Engineer: The target is human T cell receptor beta variable 6-1: GVTQTPKFQVLKTGQSMTLQCAQDMNHNSMYWYRQDPGMGLRLIYYSASEGTTDKGEVPNGYNVSRLNKREFSLRLESAAPSQTSVYFCASSE

The starting binder is a nanobody: QLQLVESGGGLVQAGGSMRLSCAASRNIILMSMGWHRQAPGKQRELVAKIVGIMIFSADSVKGRFTISRDNTKNTVYLQMNSLKVEDTAVYYCAAREFGDFEEYWGQGTQVTVSS

Modelled complex:
């Protein structure tokens, strides 16, 4: 399945944080989304295969790393109030 | 430039079904695409959305509406089942290309559900 950490976190404006995601399904593609009331689900960044990453719908203020085939991290270098959200990681063939 | 053309709206009895289509003027693979609706006197609200491999549906339509897409036809569909009078609204197709902040909207198609 897909496992992500942390499950929740409180940050002050300007603090940094990394969200971790791992999958054991040997999937090529991995994705980070955010979900917000009224806005639905928005893609932040994705990785079509190991070694690649590309911007999604709302990449500003985020960075990602495809660490290996299993792991895809999402980094907030300087948290802003607009980044308060529920974040989801997903993977696919 | 992206053009979005909705079709399939009209009059339907409560409990019935209807399928809306949204044809895009170019390839949709790298797009977030979805449907919003606006009922008389209400704010426009998101109904359903496809973003990459994920689908979102509003709680009010879960289990009744299904969004899908056909990349070979550059078209997104909204299958609406078990329609209720409160589903009456103008339905709009919207799209946003990945890495692009510009949002594109169709002109809308009227769905009217009669009791």

Where do they meet?

Analyst: The site spans target strands carrying Y31, Y33, L41, L43 and Y46, and a loop carrying D54, G56 and E57. The binder's CDR2 lies mainly against the strands, while all three CDRs reach target E57. Numbering is sequential along each chain and follows no antibody scheme. Every structure and binding effect here is computed, not measured.

Engineer: Binder F98, in CDR3, rests against target L43, Y46 and G56. Is F to L at position 98 a favourable replacement?

Analyst: No, it is predicted to be unfavourable. No reliable pose emerges, so the new contacts are unknown. Leucine is still hydrophobic, but it probably covers this patch less fully than a broad aromatic ring.

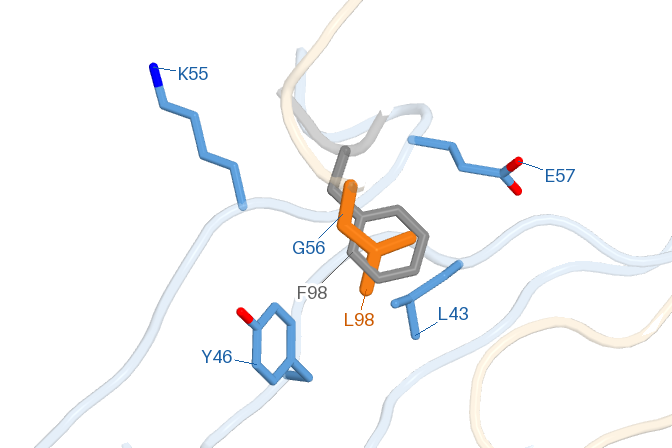
F to L at position 98, with the old side chain in gray, the new one in orange, and target L43, Y46, K55, G56 and E57 in blue. Each close-up shows one of several predicted models, with close polar atoms joined by dashes; the text goes by what most predictions agree on, which may be fewer bonds.

Engineer: In CDR2, V51 touches target Y33 and L43, and its backbone hydrogen bonds to that tyrosine. Is binding diminished with V to K at position 51?

Analyst: Yes, predicted binding is diminished, and the binder's placement is uncertain. A long, charged lysine is likely a poor match for a spot where compact valine meets nonpolar surfaces.

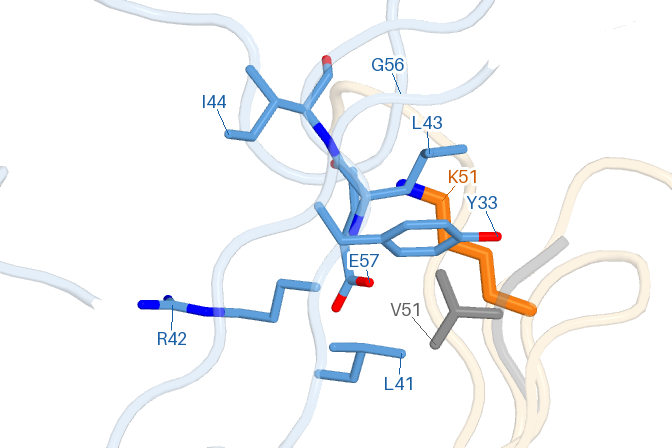
V to K at position 51, overlaid on the parent's pose, near target Y33, L41, R42 and L43.

Engineer: I53 in CDR2 contacts target Y31, S91 and S92, with a backbone hydrogen bond to target Y33. Would I to L at position 53 make a stronger or weaker binder?

Analyst: Weaker, by prediction, with no dependable pose. The two side chains are the same size but branch differently, which suggests that shape matters here.

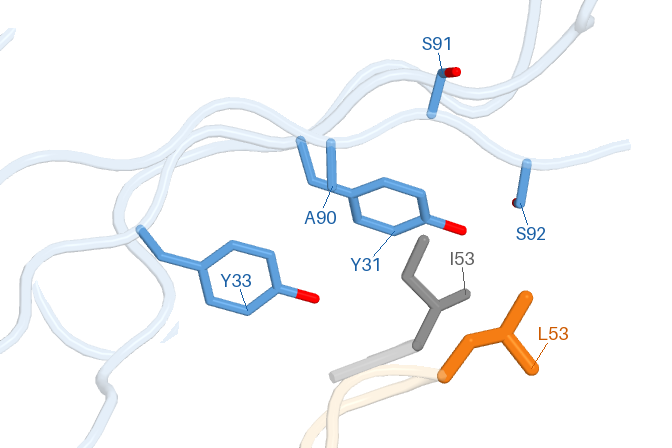
I to L at position 53, overlaid on the parent's pose, near target Y31, Y33, S91 and S92.

Engineer: Its neighbour M54 lies against target Y33 and L41. How does M to V at position 54 look for binding?

Analyst: Poor; modelled binding deteriorates, and the complex has no settled arrangement. Short, branched valine may lack the reach and flexibility that let methionine fit against both residues.

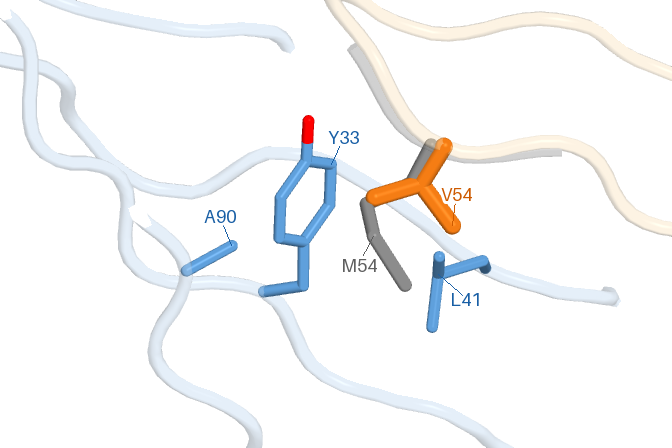
M to V at position 54, with target Y33, L41 and A90.

Engineer: S32 in CDR1 sits against target E57 and hydrogen bonds to it. Is S to Q at position 32 a help, a hindrance or neither?

Analyst: A predicted hindrance, leaving no trustworthy pose. Glutamine can also donate a hydrogen bond, but it may be too long for the space that serine occupies beside the carboxylate.

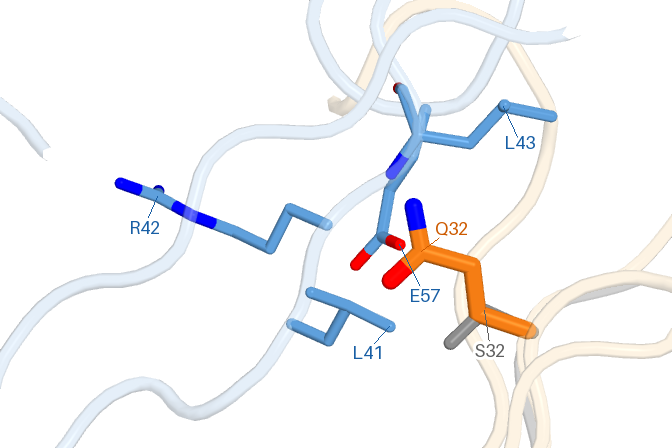
S to Q at position 32, overlaid on the parent's pose, near target L43 and E57.

Engineer: Back to binder M54 and its contacts with target Y33 and L41. Does M to D at position 54 weaken or strengthen binding?

Analyst: It weakens computed binding, and the new contacts cannot be assigned. Placing a short carboxylate against a ring and a leucine probably costs both hydration and hydrophobic packing.

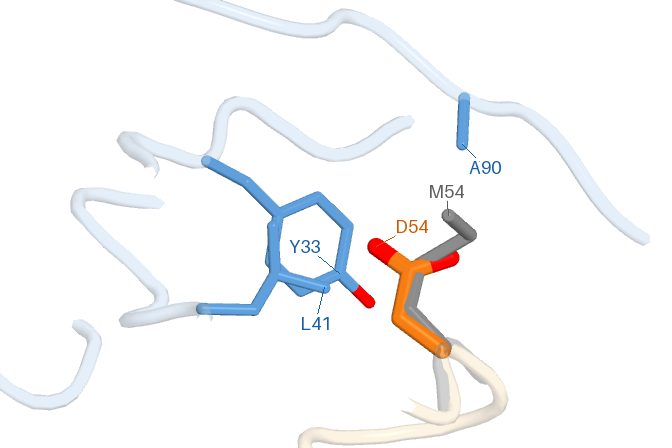
M to D at position 54, overlaid on the parent's pose, near target Y33, L41 and A90.

Engineer: L30 in CDR1 only grazes target Y46. K49 in CDR2 forms a salt bridge with target E57 and a hydrogen bond to the backbone of target L41. Is L to A at position 30, together with K to L at position 49, favourable?

Analyst: No, the prediction is unfavourable, with no clear pose. Leucine can make neither of the lysine's polar interactions, so I suspect position 49, though this design cannot separate the replacements. The parent sequence is still the starting one.

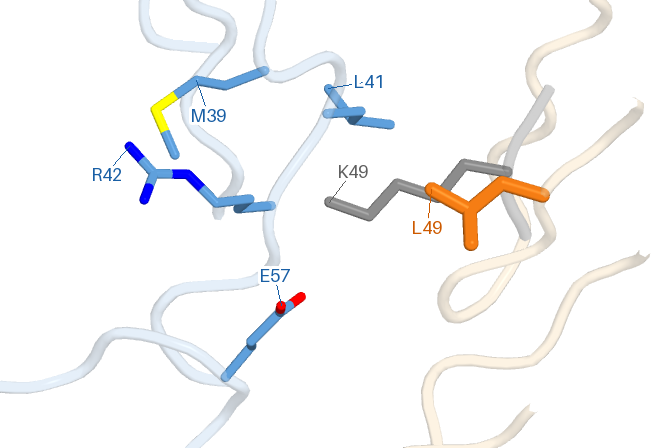
K to L at position 49, with target M39, L41, R42 and E57.

Engineer: F101 in CDR3 leans on target N60. Is binding diminished with F to G at position 101?

Analyst: No, it is predicted to be greatly enhanced, and this design becomes the parent sequence. The glycine makes no steady target contact, while binder F56 gains one with target L41. That alone hardly explains so large a gain. Perhaps removing the ring, or freeing the backbone, lets the binder seat better.

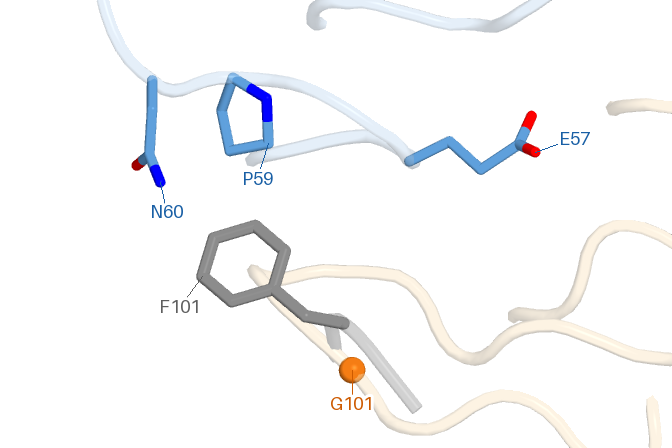
F to G at position 101, with target E57, P59 and N60.

Engineer: R96, also in CDR3, packs against target E57. Would R to I at position 96 give a stronger or weaker binder?

Analyst: Stronger, as modelled, so it joins the parent sequence. Isoleucine still touches target E57, and binder V51 picks up a contact with target R42. The arginine shows no salt bridge to that glutamate despite its charge, so a more compact side chain may supply the packing with less crowding.

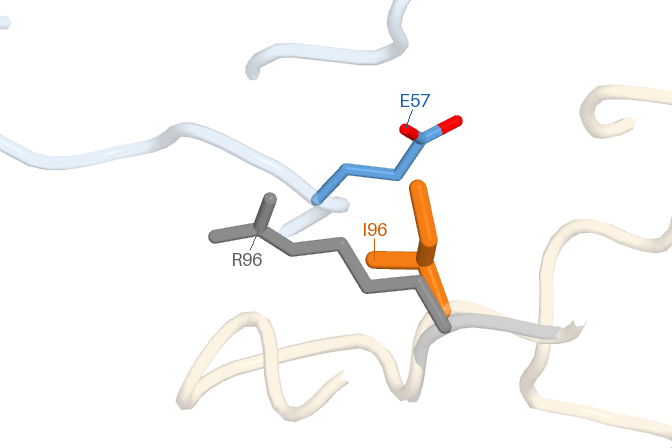
R to I at position 96, with target E57.

Engineer: F56 in CDR2 now touches target G40 and L41. How does F to A at position 56 look?

Analyst: Unremarkable, with expected binding about unchanged. Alanine keeps the contact with target L41 and loses the one with G40, so the ring seems to contribute little. The parent sequence keeps its phenylalanine.

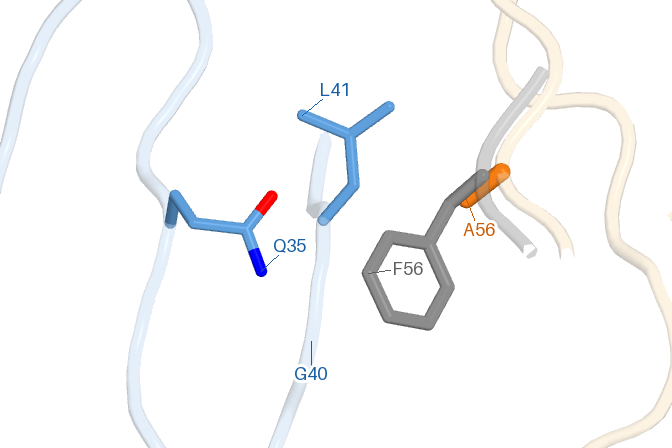
F to A at position 56, with target Q35, G40 and L41.

Engineer: Binder K49 still pairs with target E57 and bonds to the target backbone at L41. What is your verdict on K to E at position 49?

Analyst: A large hindrance in the prediction, and no convincing pose remains. Reversing the charge would put one carboxylate near another and remove the hydrogen bond donor, which likely accounts for the loss.

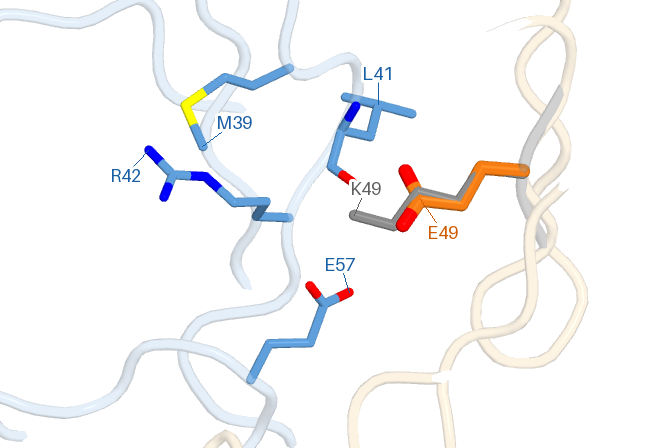
K to E at position 49, overlaid on the parent's pose, near target L41 and E57.

Engineer: Binder S32 also retains its hydrogen bond to target E57. Does S to N at position 32 weaken or strengthen binding?

Analyst: It sharply weakens predicted binding, and the binder cannot be placed with confidence. With both asparagine and glutamine faring worse than serine, I infer that polarity is not enough and that the small hydroxyl is what fits.

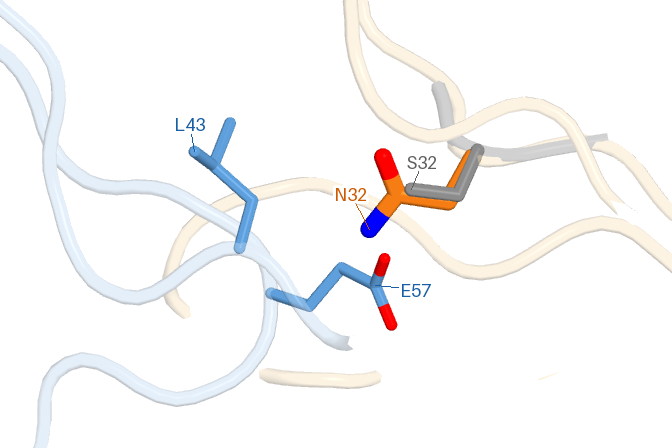
S to N at position 32, overlaid on the parent's pose, near target L43 and E57.

Engineer: In this parent sequence, F98 contacts target L43, Y46, G56 and E57. Is F to N at position 98 favourable?

Analyst: No, it is computed to be highly unfavourable. Asparagine touches only target G56. Taken with the leucine result, this suggests that the position needs a large aromatic surface to span from the strand residues to the loop.

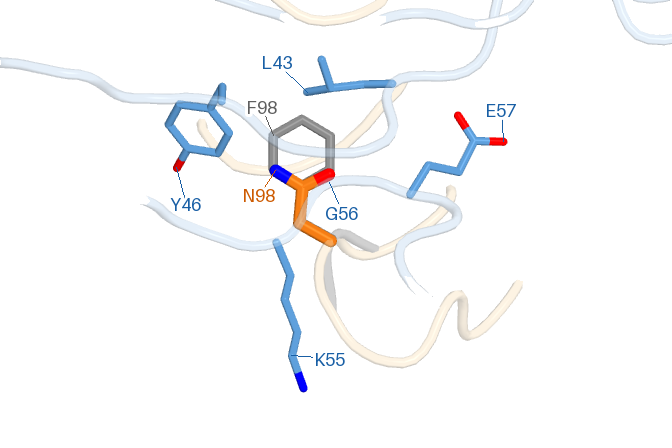
F to N at position 98, with target L43, Y46, G56 and E57.

Engineer: Binder M54 rests on target Y33 and L41, while binder G101 just brushes target E57. Is binding diminished with M to Q at position 54 plus G to E at position 101?

Analyst: Yes, greatly diminished in the prediction. Glutamine keeps methionine's partners and glutamate hydrogen bonds to target N60, but binder F98 loses touch with target E57. A polar amide on a hydrophobic patch could be responsible, as could restoring bulk at position 101. Either way, a new hydrogen bond does not ensure a better design.

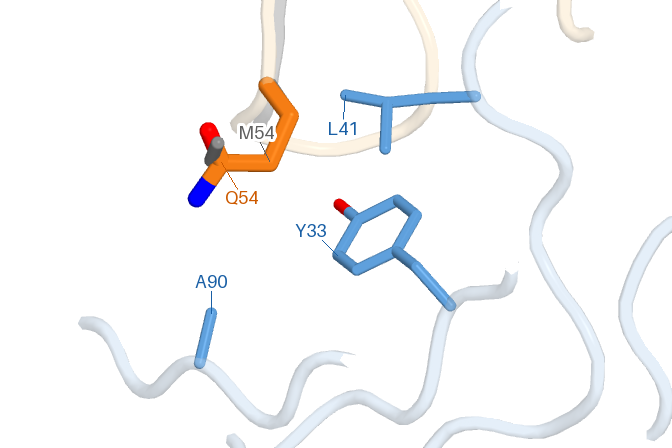
M to Q at position 54, with target Y33, L41 and A90.

Engineer: I29 in CDR1 has no lasting target contact, and binder M54 has target Y33 and L41. How does I to D at position 29 look alongside M to V at position 54?

Analyst: Poor; predicted binding deteriorates, so the parent sequence stands. Aspartate makes no steady contact and valine touches the same residues as methionine, so the contacts do not explain it. Valine also fares worse on its own, perhaps through a looser fit, but the aspartate may contribute.

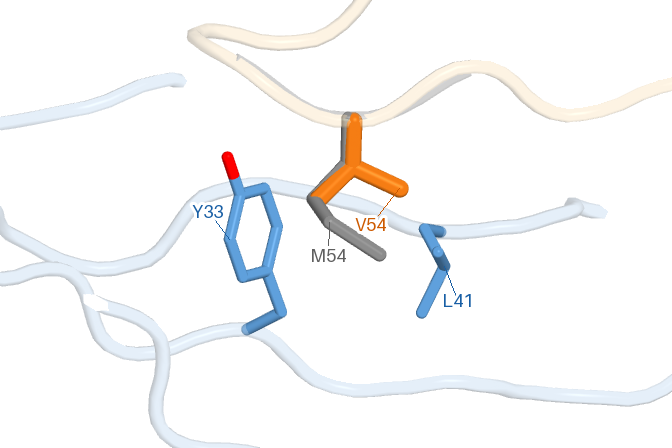
M to V at position 54, with target Y33 and L41.

Engineer: Binder L30 scarcely reaches target Y46. Binder I53 lies on target Y31 and S92, with its backbone bonded to target Y33. Would L to K at position 30 with I to P at position 53 bind more strongly or more weakly?

Analyst: More strongly, by prediction, and both enter the parent sequence. Lysine forms a salt bridge with target D54. Proline keeps the packing but, having no backbone NH, gives up the hydrogen bond. Binder M54 gains target A90, while binder V51 loses target R42. The new charge pair may help, and proline may stiffen CDR2, but neither replacement can be credited alone.

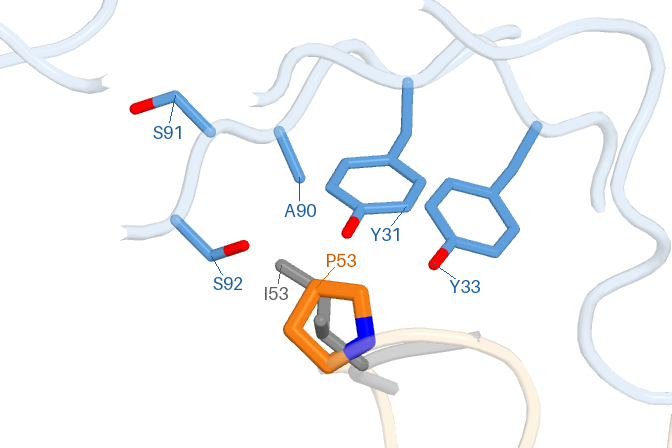
I to P at position 53, with target Y31, Y33, A90 and S92.

Engineer: With binder K30 paired to target D54, is K to R at position 30 a help, a hindrance or neither?

Analyst: Neither, really; modelled binding is about the same, and lysine stays. Arginine preserves the salt bridge and adds a hydrogen bond to target Y46 without evident benefit. Either positive side chain seems to serve.

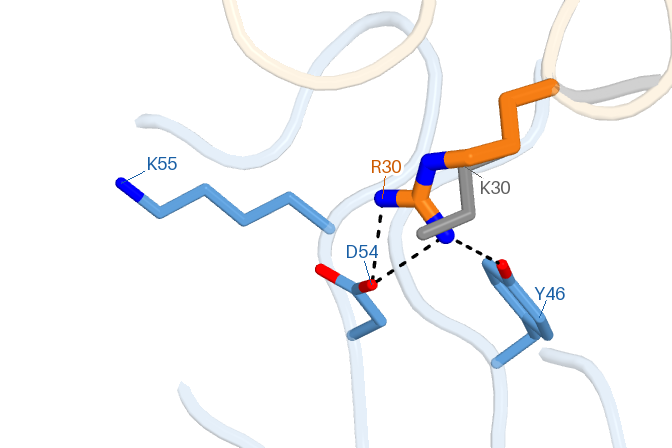
K to R at position 30, with target Y46, D54 and K55.

Engineer: Binder P53 contacts target Y31 and S92, and binder I96 contacts target E57. Does P to G at position 53, with I to T at position 96, weaken or strengthen binding?

Analyst: It weakens expected binding, so neither is kept. Glycine restores the backbone hydrogen bond to target Y33 but loses proline's packing, while threonine still touches target E57. Lost packing and a looser loop are plausible causes, although threonine's share is unknown.

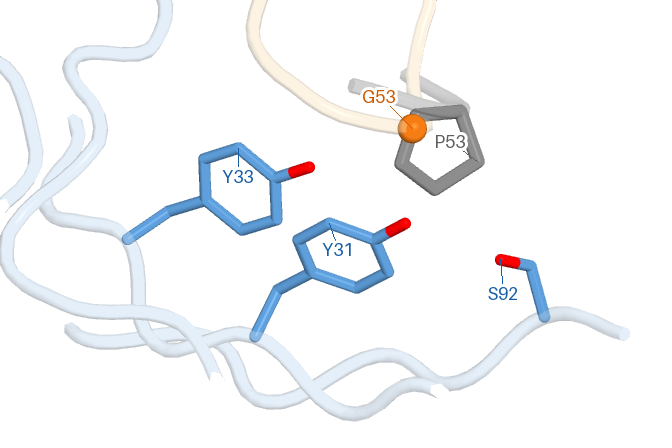
P to G at position 53, with target Y31, Y33 and S92.

Engineer: Which design ranks best overall?

Analyst: The one carrying L to K at position 30, I to P at position 53, R to I at position 96 and F to G at position 101. It is predicted to bind far better than the start, with a confidently modelled interface.

Its sequence is: QLQLVESGGGLVQAGGSMRLSCAASRNIIKMSMGWHRQAPGKQRELVAKIVGPMIFSADSVKGRFTISRDNTKNTVYLQMNSLKVEDTAVYYCAAIEFGDGEEYWGQGTQVTVSS

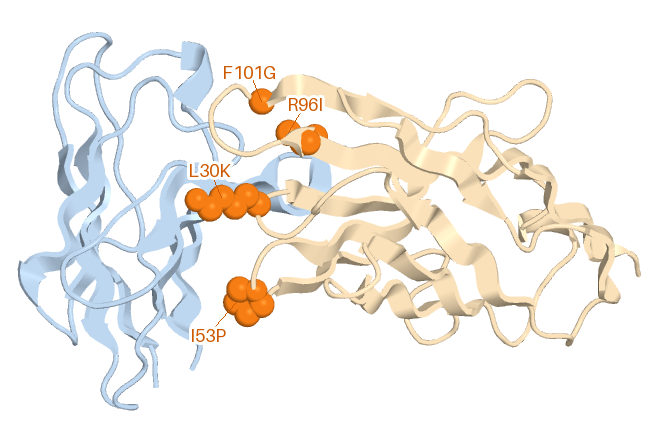
The whole final complex, with the target in pale blue, the binder in pale orange and the side chains that differ from the start as orange spheres.

Engineer: What does this target want from a binder?

Analyst: The predictions favour a small hydroxyl at binder position 32 and a lysine at 49, both engaging target E57, with isoleucine preferred over arginine beside them at 96. Over the target's strands, they favour compact valine at binder position 51, flexible methionine at 54 and an aromatic ring at 98. Backbone hydrogen bonds from binder V51 to target Y33, and from binder G99 to target G56, accompany that packing.

Glycine is strongly preferred to phenylalanine at binder position 101. A positive residue at 30, facing target D54, and proline at 53 are favoured in combination, while the ring at 56 appears dispensable. On the binder, the predictions argue against larger amides at 32, a negative charge at 49, lysine at 51, leucine at 53, short or polar side chains at 54, and giving up the ring at 98.